Designing a minibinder against a bacterial STAS domain-containing protein

This site poses a mixed chemical problem: a largely helical patch of leucine, isoleucine and valine is bordered by lysine, arginine and glutamate. A binder has to cover the nonpolar surface while accommodating the charges around it.

Target sequence: MGGGRKFQACIFREAQKEMNFLVERKGNFLVIIYNSEFIADDTSEIKRSVYDNFDVKEVILDISGVKLVSTPSLGALLSIHKHCIQYDKKLTLVGLSPYIKEIFALTKLVRVFNIKESVEEVLNEAKNESIDSESKKS

Starting binder, 84 residues: NPEEEEDESDELRRRRRLRELTIYLKAAMPAFDEYLRKKDKDDEDDPEGSFTAFDYLDAMEKIVDKLDKMGITLQQFLRFLRNA

Computed backbone of the complex, before any changes:
């Protein structure tokens, strides 16, 4: 069940356009990096990637490259989160612009989404928890 | 200028609907906050049909879908949220 093989299949299906997102497995995380300046109709493809990696319980969605967020873009983020909850996965959203952060604050979505600044922050927090557990042993 | 859309009735209807959606959202946020507060207290008396995170996301998705169908931008939505 290698993510690499599904990664290749994903690339072939997106051959007619620039890839809008990349999928990587990093430890216990599925990292989805959006590399288009706005979120388009890729919601079904992102959801499929999350589902296909059923053994991974933590998902990071990185939208730091997204400069333009429309009303449908916000809808896509909500739909992806619902999908993750439905399949008992924790979604962490990173790279939010100040514009999107303000919308999330005004709508209380900050209480519903787990929001961090970057993929590296999330991965480092997980690594430090593992190290702390071992280092506490006398 | 009849070729330009100047139908005041349609504009008023759009603004009223946006106002109604904003009021609905402003009412739903405290309900969700109350649910979270009760959950944090480990309260066994959760009411039937508790308003969960999934329910809030679902409500927000429906609001956002209506905004999109009305042609309302995120900038316009944000402006209404700040002023409401």
């Amino acid at each position: 069940m290698g993510g690499g093989r599904k990664f290749q299949a994903c690339i072939f299906r997106e051959a007619q356009k620039e890839m809008n997102f990349l999928v990587e497995r990093k430890g216990n995380f599925l990292v989805i990096i959006y590399n288009s300046e706005f979120i388009a109709d890729d919601t079904s493809e992102i959801k499929r990637s999350v589902y296909d990696n059923f053994d991974v319980k933590e998902v990071i969605l990185d939208i730091s490259g997204v400069k333009l967020v429309s009303t449908p873009s916000l809808g896509a983020l909500l739909s992806i989160h619902k999908h993750c909850i439905q399949y008992d996965k924790k979604l962490t959203l990173v790279g939010l612009s100040p514009y999107i952060k303000e919308i999330f604050a005004l709508t209380k979505l900050v209480r519903v989404f787990n929001i961090k600044e970057s993929v590296e922050e999330v991965l480092n927090e997980a690594k430090n928890e593992s190290i702390d557990s071992e280092s506490k042993k006398s | 200028n009849p070729e330009e859309e100047e139908d005041e009735s349609d504009e008023l209807r759009r603004r009223r609907r946006l106002r109604e959606l904003t009021i609905y959202l402003k009412a739903a946020m405290p309900a969700f906050d109350e649910y979270l507060r009760k959950k944090d207290k480990d309260d066994e008396d959760d009411p039937e049909g508790s308003f969960t995170a999934f329910d809030y996301l679902d409500a927000m998705e429906k609001i956002v879908d209506k905004l999109d169908k009305m042609g309302i931008t995120l900038q316009q939505f944000l402006r209404f949220l700040r002023n409401a």

The binder's second helix lies across target Leu74, Leu78 and Lys82. Its first helix meets target Lys108 and Arg111, and its third reaches target Glu102 and Ile103. All structures here are computed, and every outcome is a prediction from the modeled interface, not a measurement. Substitutions are always in the binder, and each variant is built on and compared with the reference, the best design so far.

Variant 1. With p.Phe54Trp, p.Tyr56Ile, p.Leu74Val and p.Phe77Ala, the complex is predicted to form far less readily. No reliable binding arrangement emerges. Binder Ile56 cannot supply the tyrosine's hydrogen bond to the target Thr107 backbone, and binder Val74 has less reach toward target Val69 and Leu74. Binder Phe77 has no steady target contact but may support the fold. The causes cannot be separated.

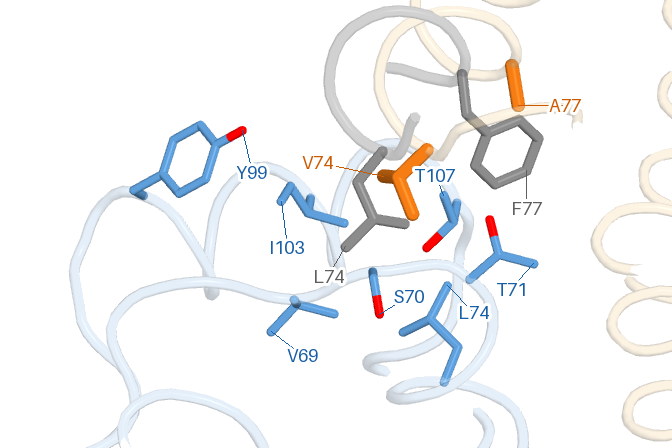
p.Leu74Val and p.Phe77Ala with target Val69, Thr71 and Leu74; old side chains are gray, new ones orange and target residues blue. In every panel, a dashed line is a polar contact in that particular model; a bond that most other predictions lack is treated as absent in the text.

Variant 2. The set p.Leu25Phe, p.Tyr56Ser, p.Leu57Phe and p.Leu74Ile is evaluated, and the predicted call is strongly unfavorable. Its placement on the target is uncertain. Serine removes the binder ring that covers target Leu109 and Val112, while binder Phe57 may crowd the space leucine occupies among target His81, Lys82, Val112 and Phe113.

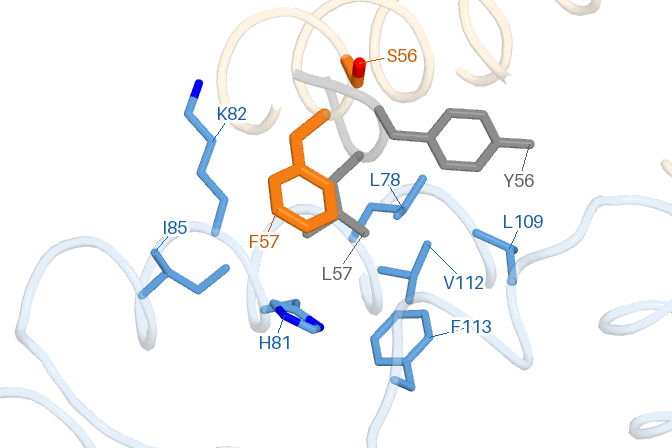
p.Leu57Phe and p.Tyr56Ser with target His81, Leu109, Val112 and Phe113.

Variant 3. Modeled here are p.Phe32Leu and p.Met70Tyr, which appear to enhance binding. Binder Leu32 keeps the phenylalanine's nonpolar contact with target Val112 and gives up the one with target Arg111. Binder position 70 has no steady target contact before or after, so the contacts do not explain the gain. Both substitutions enter the reference.

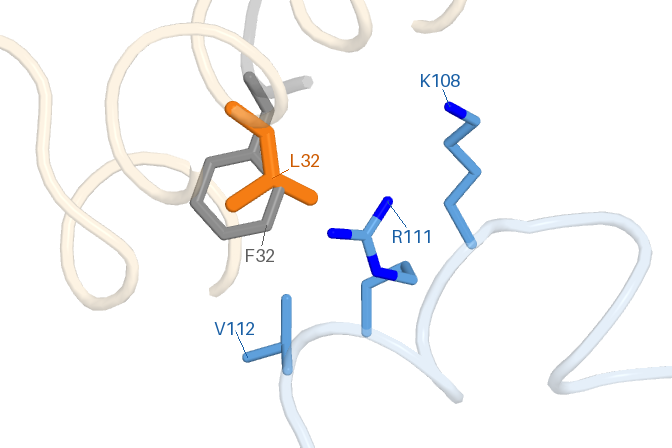
p.Phe32Leu with target Lys108, Arg111 and Val112.

Variant 4. For p.Leu36Phe, p.Phe54Met, p.Asp58Ser and p.Leu67Pro, the predicted effect on binding is strongly unfavorable. The complex has no dependable geometry. Binder Ser58 lacks the charge that pairs aspartate with target Lys82. Proline, which cannot donate a backbone hydrogen bond, may also distort the binder's second helix near target Thr71.

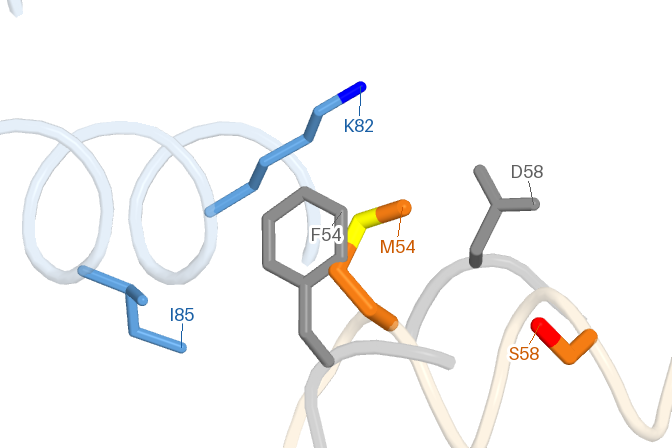
p.Phe54Met and p.Asp58Ser with target Lys82 and Ile85.

Variant 5. If the binder takes p.Ala59Val, p.Glu61Asp, p.Gln75Asp and p.Leu78Ile, the complex is expected to form more readily. Binder Asp61 keeps the salt bridge to target Lys82 and lies against target Leu78. Binder Asp75 hydrogen-bonds to target Tyr99, which glutamine only rested against. Binder Ile78 retains target Ile103 but leaves Leu106, and binder Val59 makes no steady target contact. The new hydrogen bond may help, though no substitution is isolated. All four are carried forward.

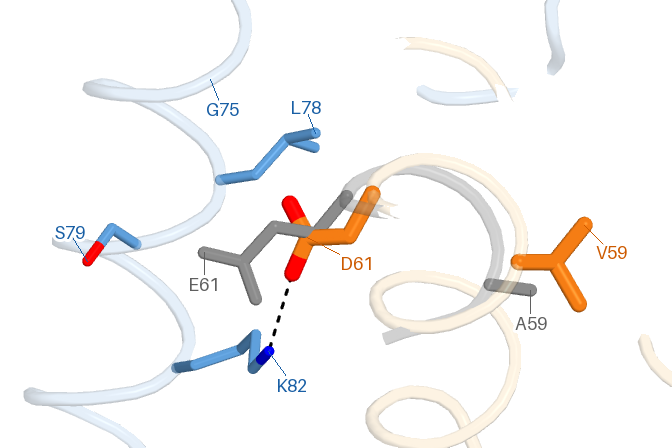
p.Glu61Asp and p.Ala59Val with target Leu78, Ser79 and Lys82.

Variant 6. Evaluation of p.Leu25Thr, p.Met29Ile, p.Leu67Ile and p.Leu81Met gives a strongly unfavorable binding prediction. Binder Thr25 loses leucine's contact with target Thr107, while binder Ile29 stays on target Lys108. Binder Ile67 and Met81 make firmer contact with target Thr71 and Leu106, respectively. However, binder Tyr56 loses target Lys108 and Val112, and binder Leu74 loses target Leu74, suggesting that local gains come with a poorer fit elsewhere.

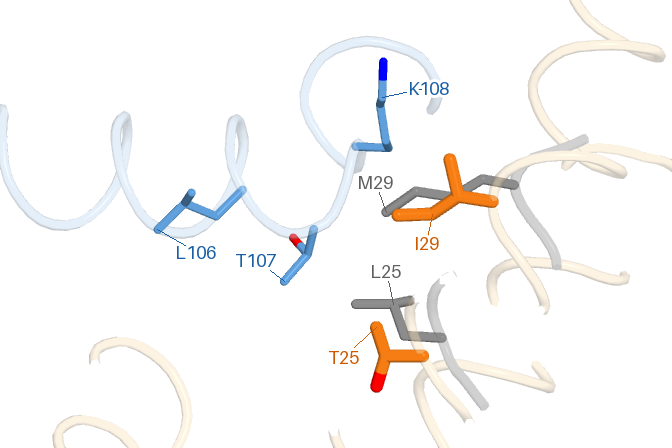
p.Met29Ile and p.Leu25Thr with target Leu106, Thr107 and Lys108.

Variant 7. The pair p.Met60Lys and p.Ile78Met appears in the model to impair binding severely. No convincing complex results. In the reference, binder Met60 sits among target Leu78, Thr107 and Leu109, where lysine would probably bury a charge without a partner. That is a plausible cause, although the binder side chain facing target Ile103 changes too.

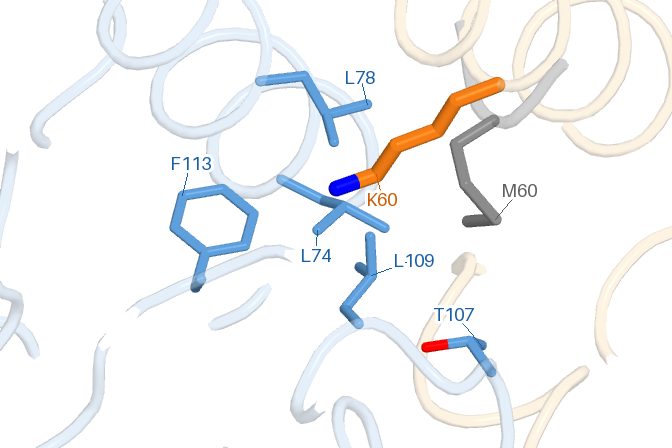
p.Met60Lys, laid onto the earlier design's pose, with target Leu78, Thr107 and Leu109.

Variant 8. Entry p.Phe54Trp, p.Leu57Ile, p.Val64Tyr and p.Asp75Ile is computed to be strongly unfavorable for binding. Binder Trp54 loses target Gln86, and binder Ile57 trades target Phe113 for Leu78. Binder Tyr64 also reaches target Leu78, while binder Asp61 loses it, perhaps through crowding. Binder Ile75 cannot hydrogen-bond through its side chain and only grazes target Tyr99.

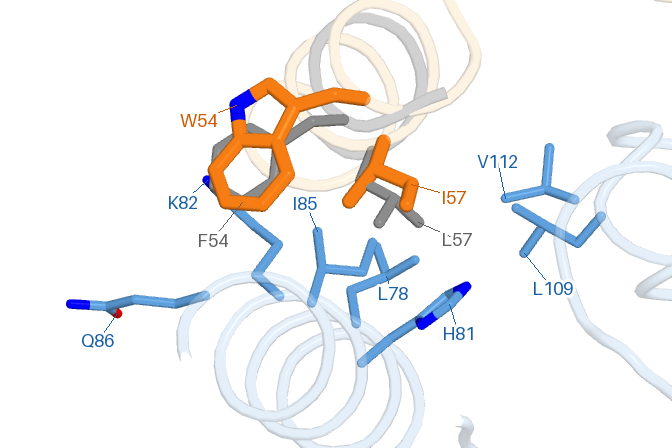
p.Leu57Ile and p.Phe54Trp with target Leu78, His81, Ile85 and Gln86.

Variant 9. With p.Met29Val and p.Gly49Ala, the complex is predicted to form about as readily. Binder Val29 meets target Lys108 as methionine does, so a short nonpolar side chain seems sufficient. Binder position 49, in a loop, has no steady target contact either way. Binder Leu25 loses target Thr107 without evident cost, so that loss alone is unlikely to explain variant 6. The reference stands.

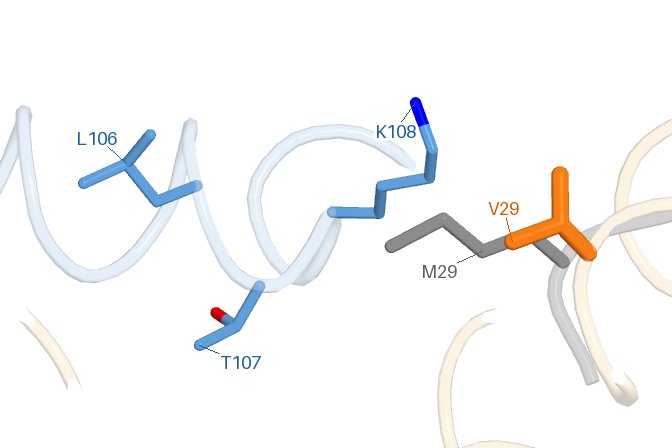
p.Met29Val with target Leu106, Thr107 and Lys108.

Variant 10. When p.Tyr56Phe and p.Asp68Leu are evaluated, the predicted call is neutral. Binder Phe56 gives up the hydrogen bond to the target Thr107 backbone but still covers target Lys108, Leu109 and Val112. Binder Leu68 adds contact with target Thr71 and Pro72, while binder Asp33 loses its salt bridge to target Lys108. Either the hydroxyl is dispensable or new contacts offset its loss. Neither substitution is kept.

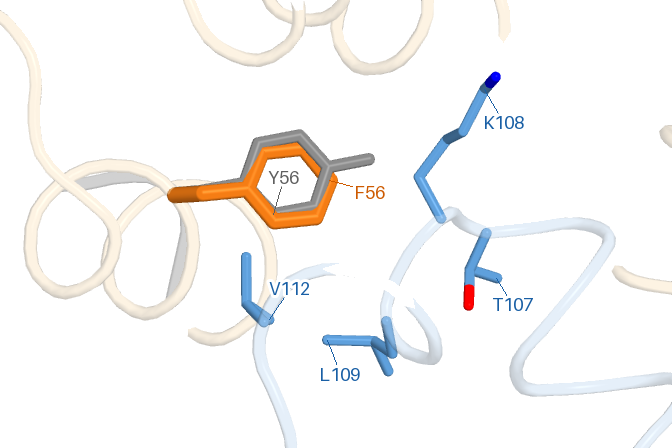
p.Tyr56Phe with target Thr107, Lys108, Leu109 and Val112.

Variant 11. This model combines p.Tyr56Met, p.Val64Pro, p.Leu67Val and p.Leu74Phe, and predicted binding is severely impaired. The binder finds no well-defined position. Proline may disrupt the second helix just where binder Val64 meets target Thr71, Leu74 and Gly75. Binder position 56 also loses its ring and position 74 grows bulkier, so blame remains unassigned.

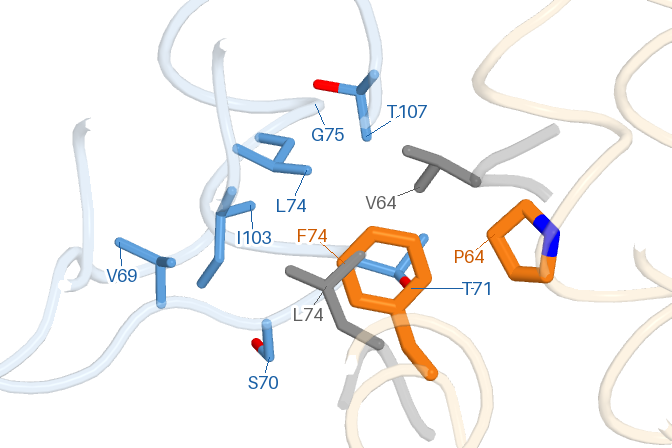
p.Leu74Phe and p.Val64Pro with target Val69, Thr71, Leu74 and Gly75.

Variant 12. For p.Met29Glu, p.Leu57Ile, p.Leu74Phe and p.Ile78Leu, the computed effect on binding is strongly unfavorable. Binder Glu29 touches target Lys108 without forming a salt bridge, and binder Leu78 regains target Leu106. Binder Ile57 again exchanges target Phe113 for Leu78, while binder Phe74 leaves target Val69 and Ser70 for Thr71. These shifts suggest that shape matters even when a side chain stays nonpolar.

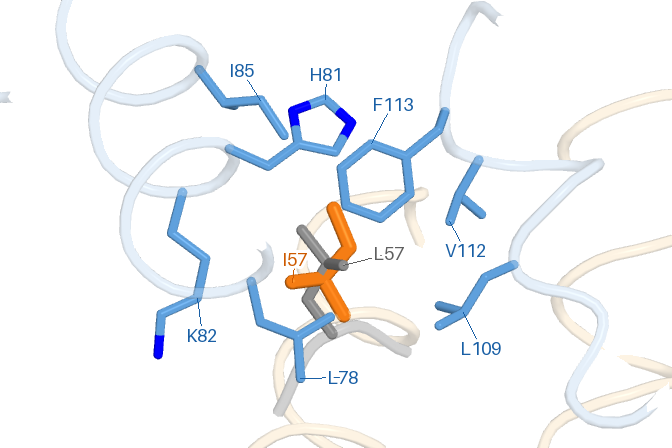
p.Leu57Ile with target Leu78, His81, Val112 and Phe113.

Variant 13. If the binder undergoes p.Asp33Glu and p.Asp46Glu, the complex is expected to form about as readily. Binder Glu33 keeps the salt bridge to target Arg111 but loses the one to Lys108, which suggests the arginine pairing is enough. Binder loop position 46 has no steady target contact with either acid. The reference is unchanged.

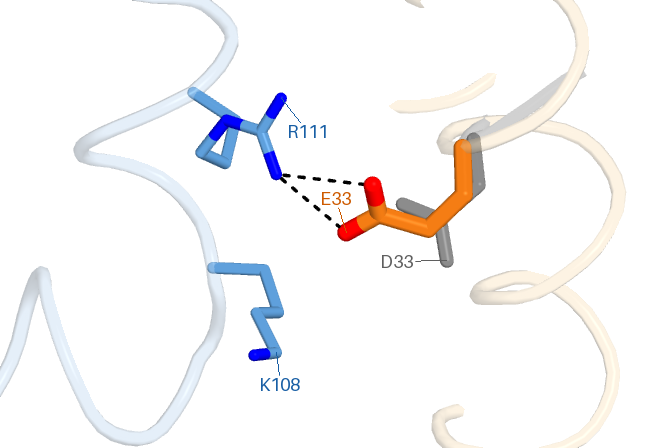
p.Asp33Glu with target Lys108 and Arg111.

Variant 14. The set p.Asp40Ala, p.Phe54Glu, p.Asp75Gln and p.Arg82Lys receives a neutral binding prediction. Binder Glu54 keeps only target Ile85, losing Lys82 and Gln86, so a ring seems unnecessary here. Binder Gln75 now hydrogen-bonds to target Tyr99, showing that this bond does not require aspartate. Binder Lys82 preserves the salt bridge to target Glu102 and adds contact with Leu106, and binder position 40 stays clear of the target. Nothing is carried forward.

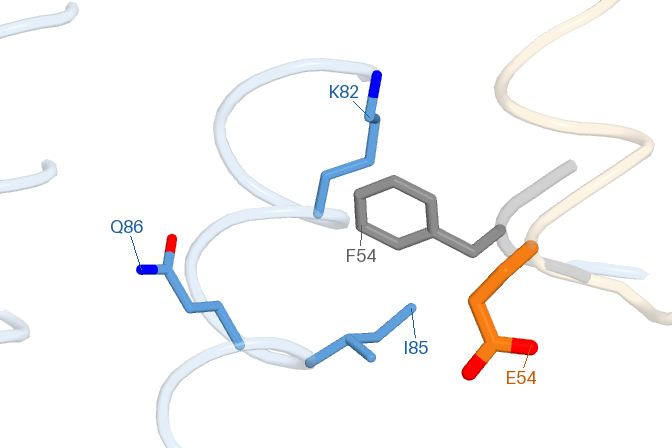
p.Phe54Glu with target Lys82, Ile85 and Gln86.

Variant 15. Modeled together, p.Leu57Ile, p.Asp61Glu, p.Ile78Leu and p.Arg82Lys appear to impair binding. Binder Glu61 and Lys82 keep the salt bridges to target Lys82 and Glu102, respectively, and binder Leu78 adds target Leu106. Binder Ile57 once more misses target Phe113. Isoleucine branches closer to the backbone than leucine and may fit this pocket less well, though the change at binder position 78 could contribute.

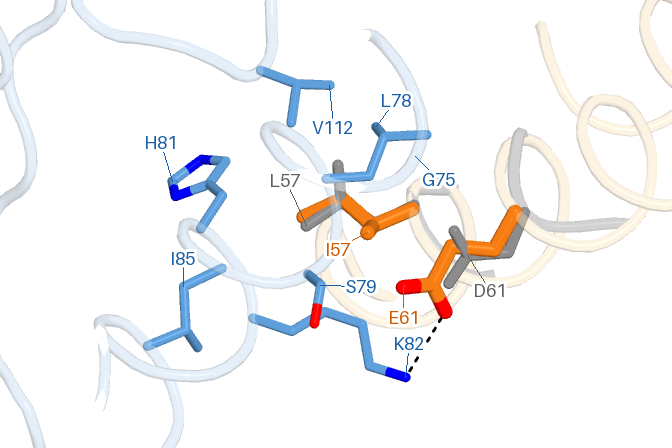
p.Leu57Ile and p.Asp61Glu with target Leu78, His81, Lys82 and Val112.

Variant 16. Entry p.Met29Val and p.Asp61Glu is predicted to be neutral for binding. Binder Val29 still touches target Lys108, and binder Glu61, like aspartate, meets target Leu78 and pairs with target Lys82. Either acid seems to serve, making position 61 an unlikely explanation for variant 5 or 15. The reference is retained.

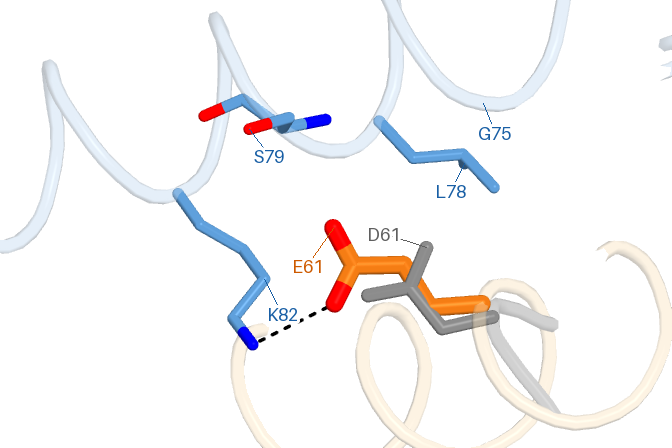
p.Asp61Glu with target Leu78, Ser79 and Lys82.

The best design overall is variant 5, carrying p.Phe32Leu, p.Ala59Val, p.Glu61Asp, p.Met70Tyr, p.Gln75Asp and p.Leu78Ile. It is predicted to bind far better than the starting design, with a confidently modeled interface.

Final binder: NPEEEEDESDELRRRRRLRELTIYLKAAMPALDEYLRKKDKDDEDDPEGSFTAFDYLDVMDKIVDKLDKYGITLDQFIRFLRNA

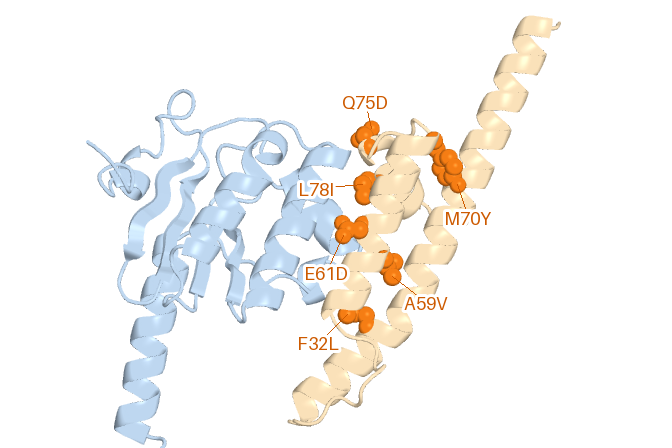
The whole final complex, with the target pale blue, the binder pale orange and side chains that differ from the start as orange spheres.

The predictions favor a closely fitted nonpolar center: binder Leu57 against target His81, Val112 and Phe113, binder Met60 against target Leu78 and Leu109, and binder Val64 and Leu74 around target Leu74. They also favor an aromatic ring at binder position 56, with binder Leu32 and Ile78 covering target Val112 and Ile103, respectively.

At the rim, the favored designs place acids at binder positions 58 and 61 for target Lys82, and at 33 for target Arg111. A basic residue at binder position 82 meets target Glu102, and a hydrogen-bonding side chain at 75 meets target Tyr99. Side-chain length at binder positions 29, 33 and 61 is fairly forgiving, and 54 tolerates glutamate.

The predictions argue against proline in the binder's second helix, a charge at position 60, loss of the ring at 56, and reshaping Leu57 or Leu74. Each caution is an inference from variants with several substitutions.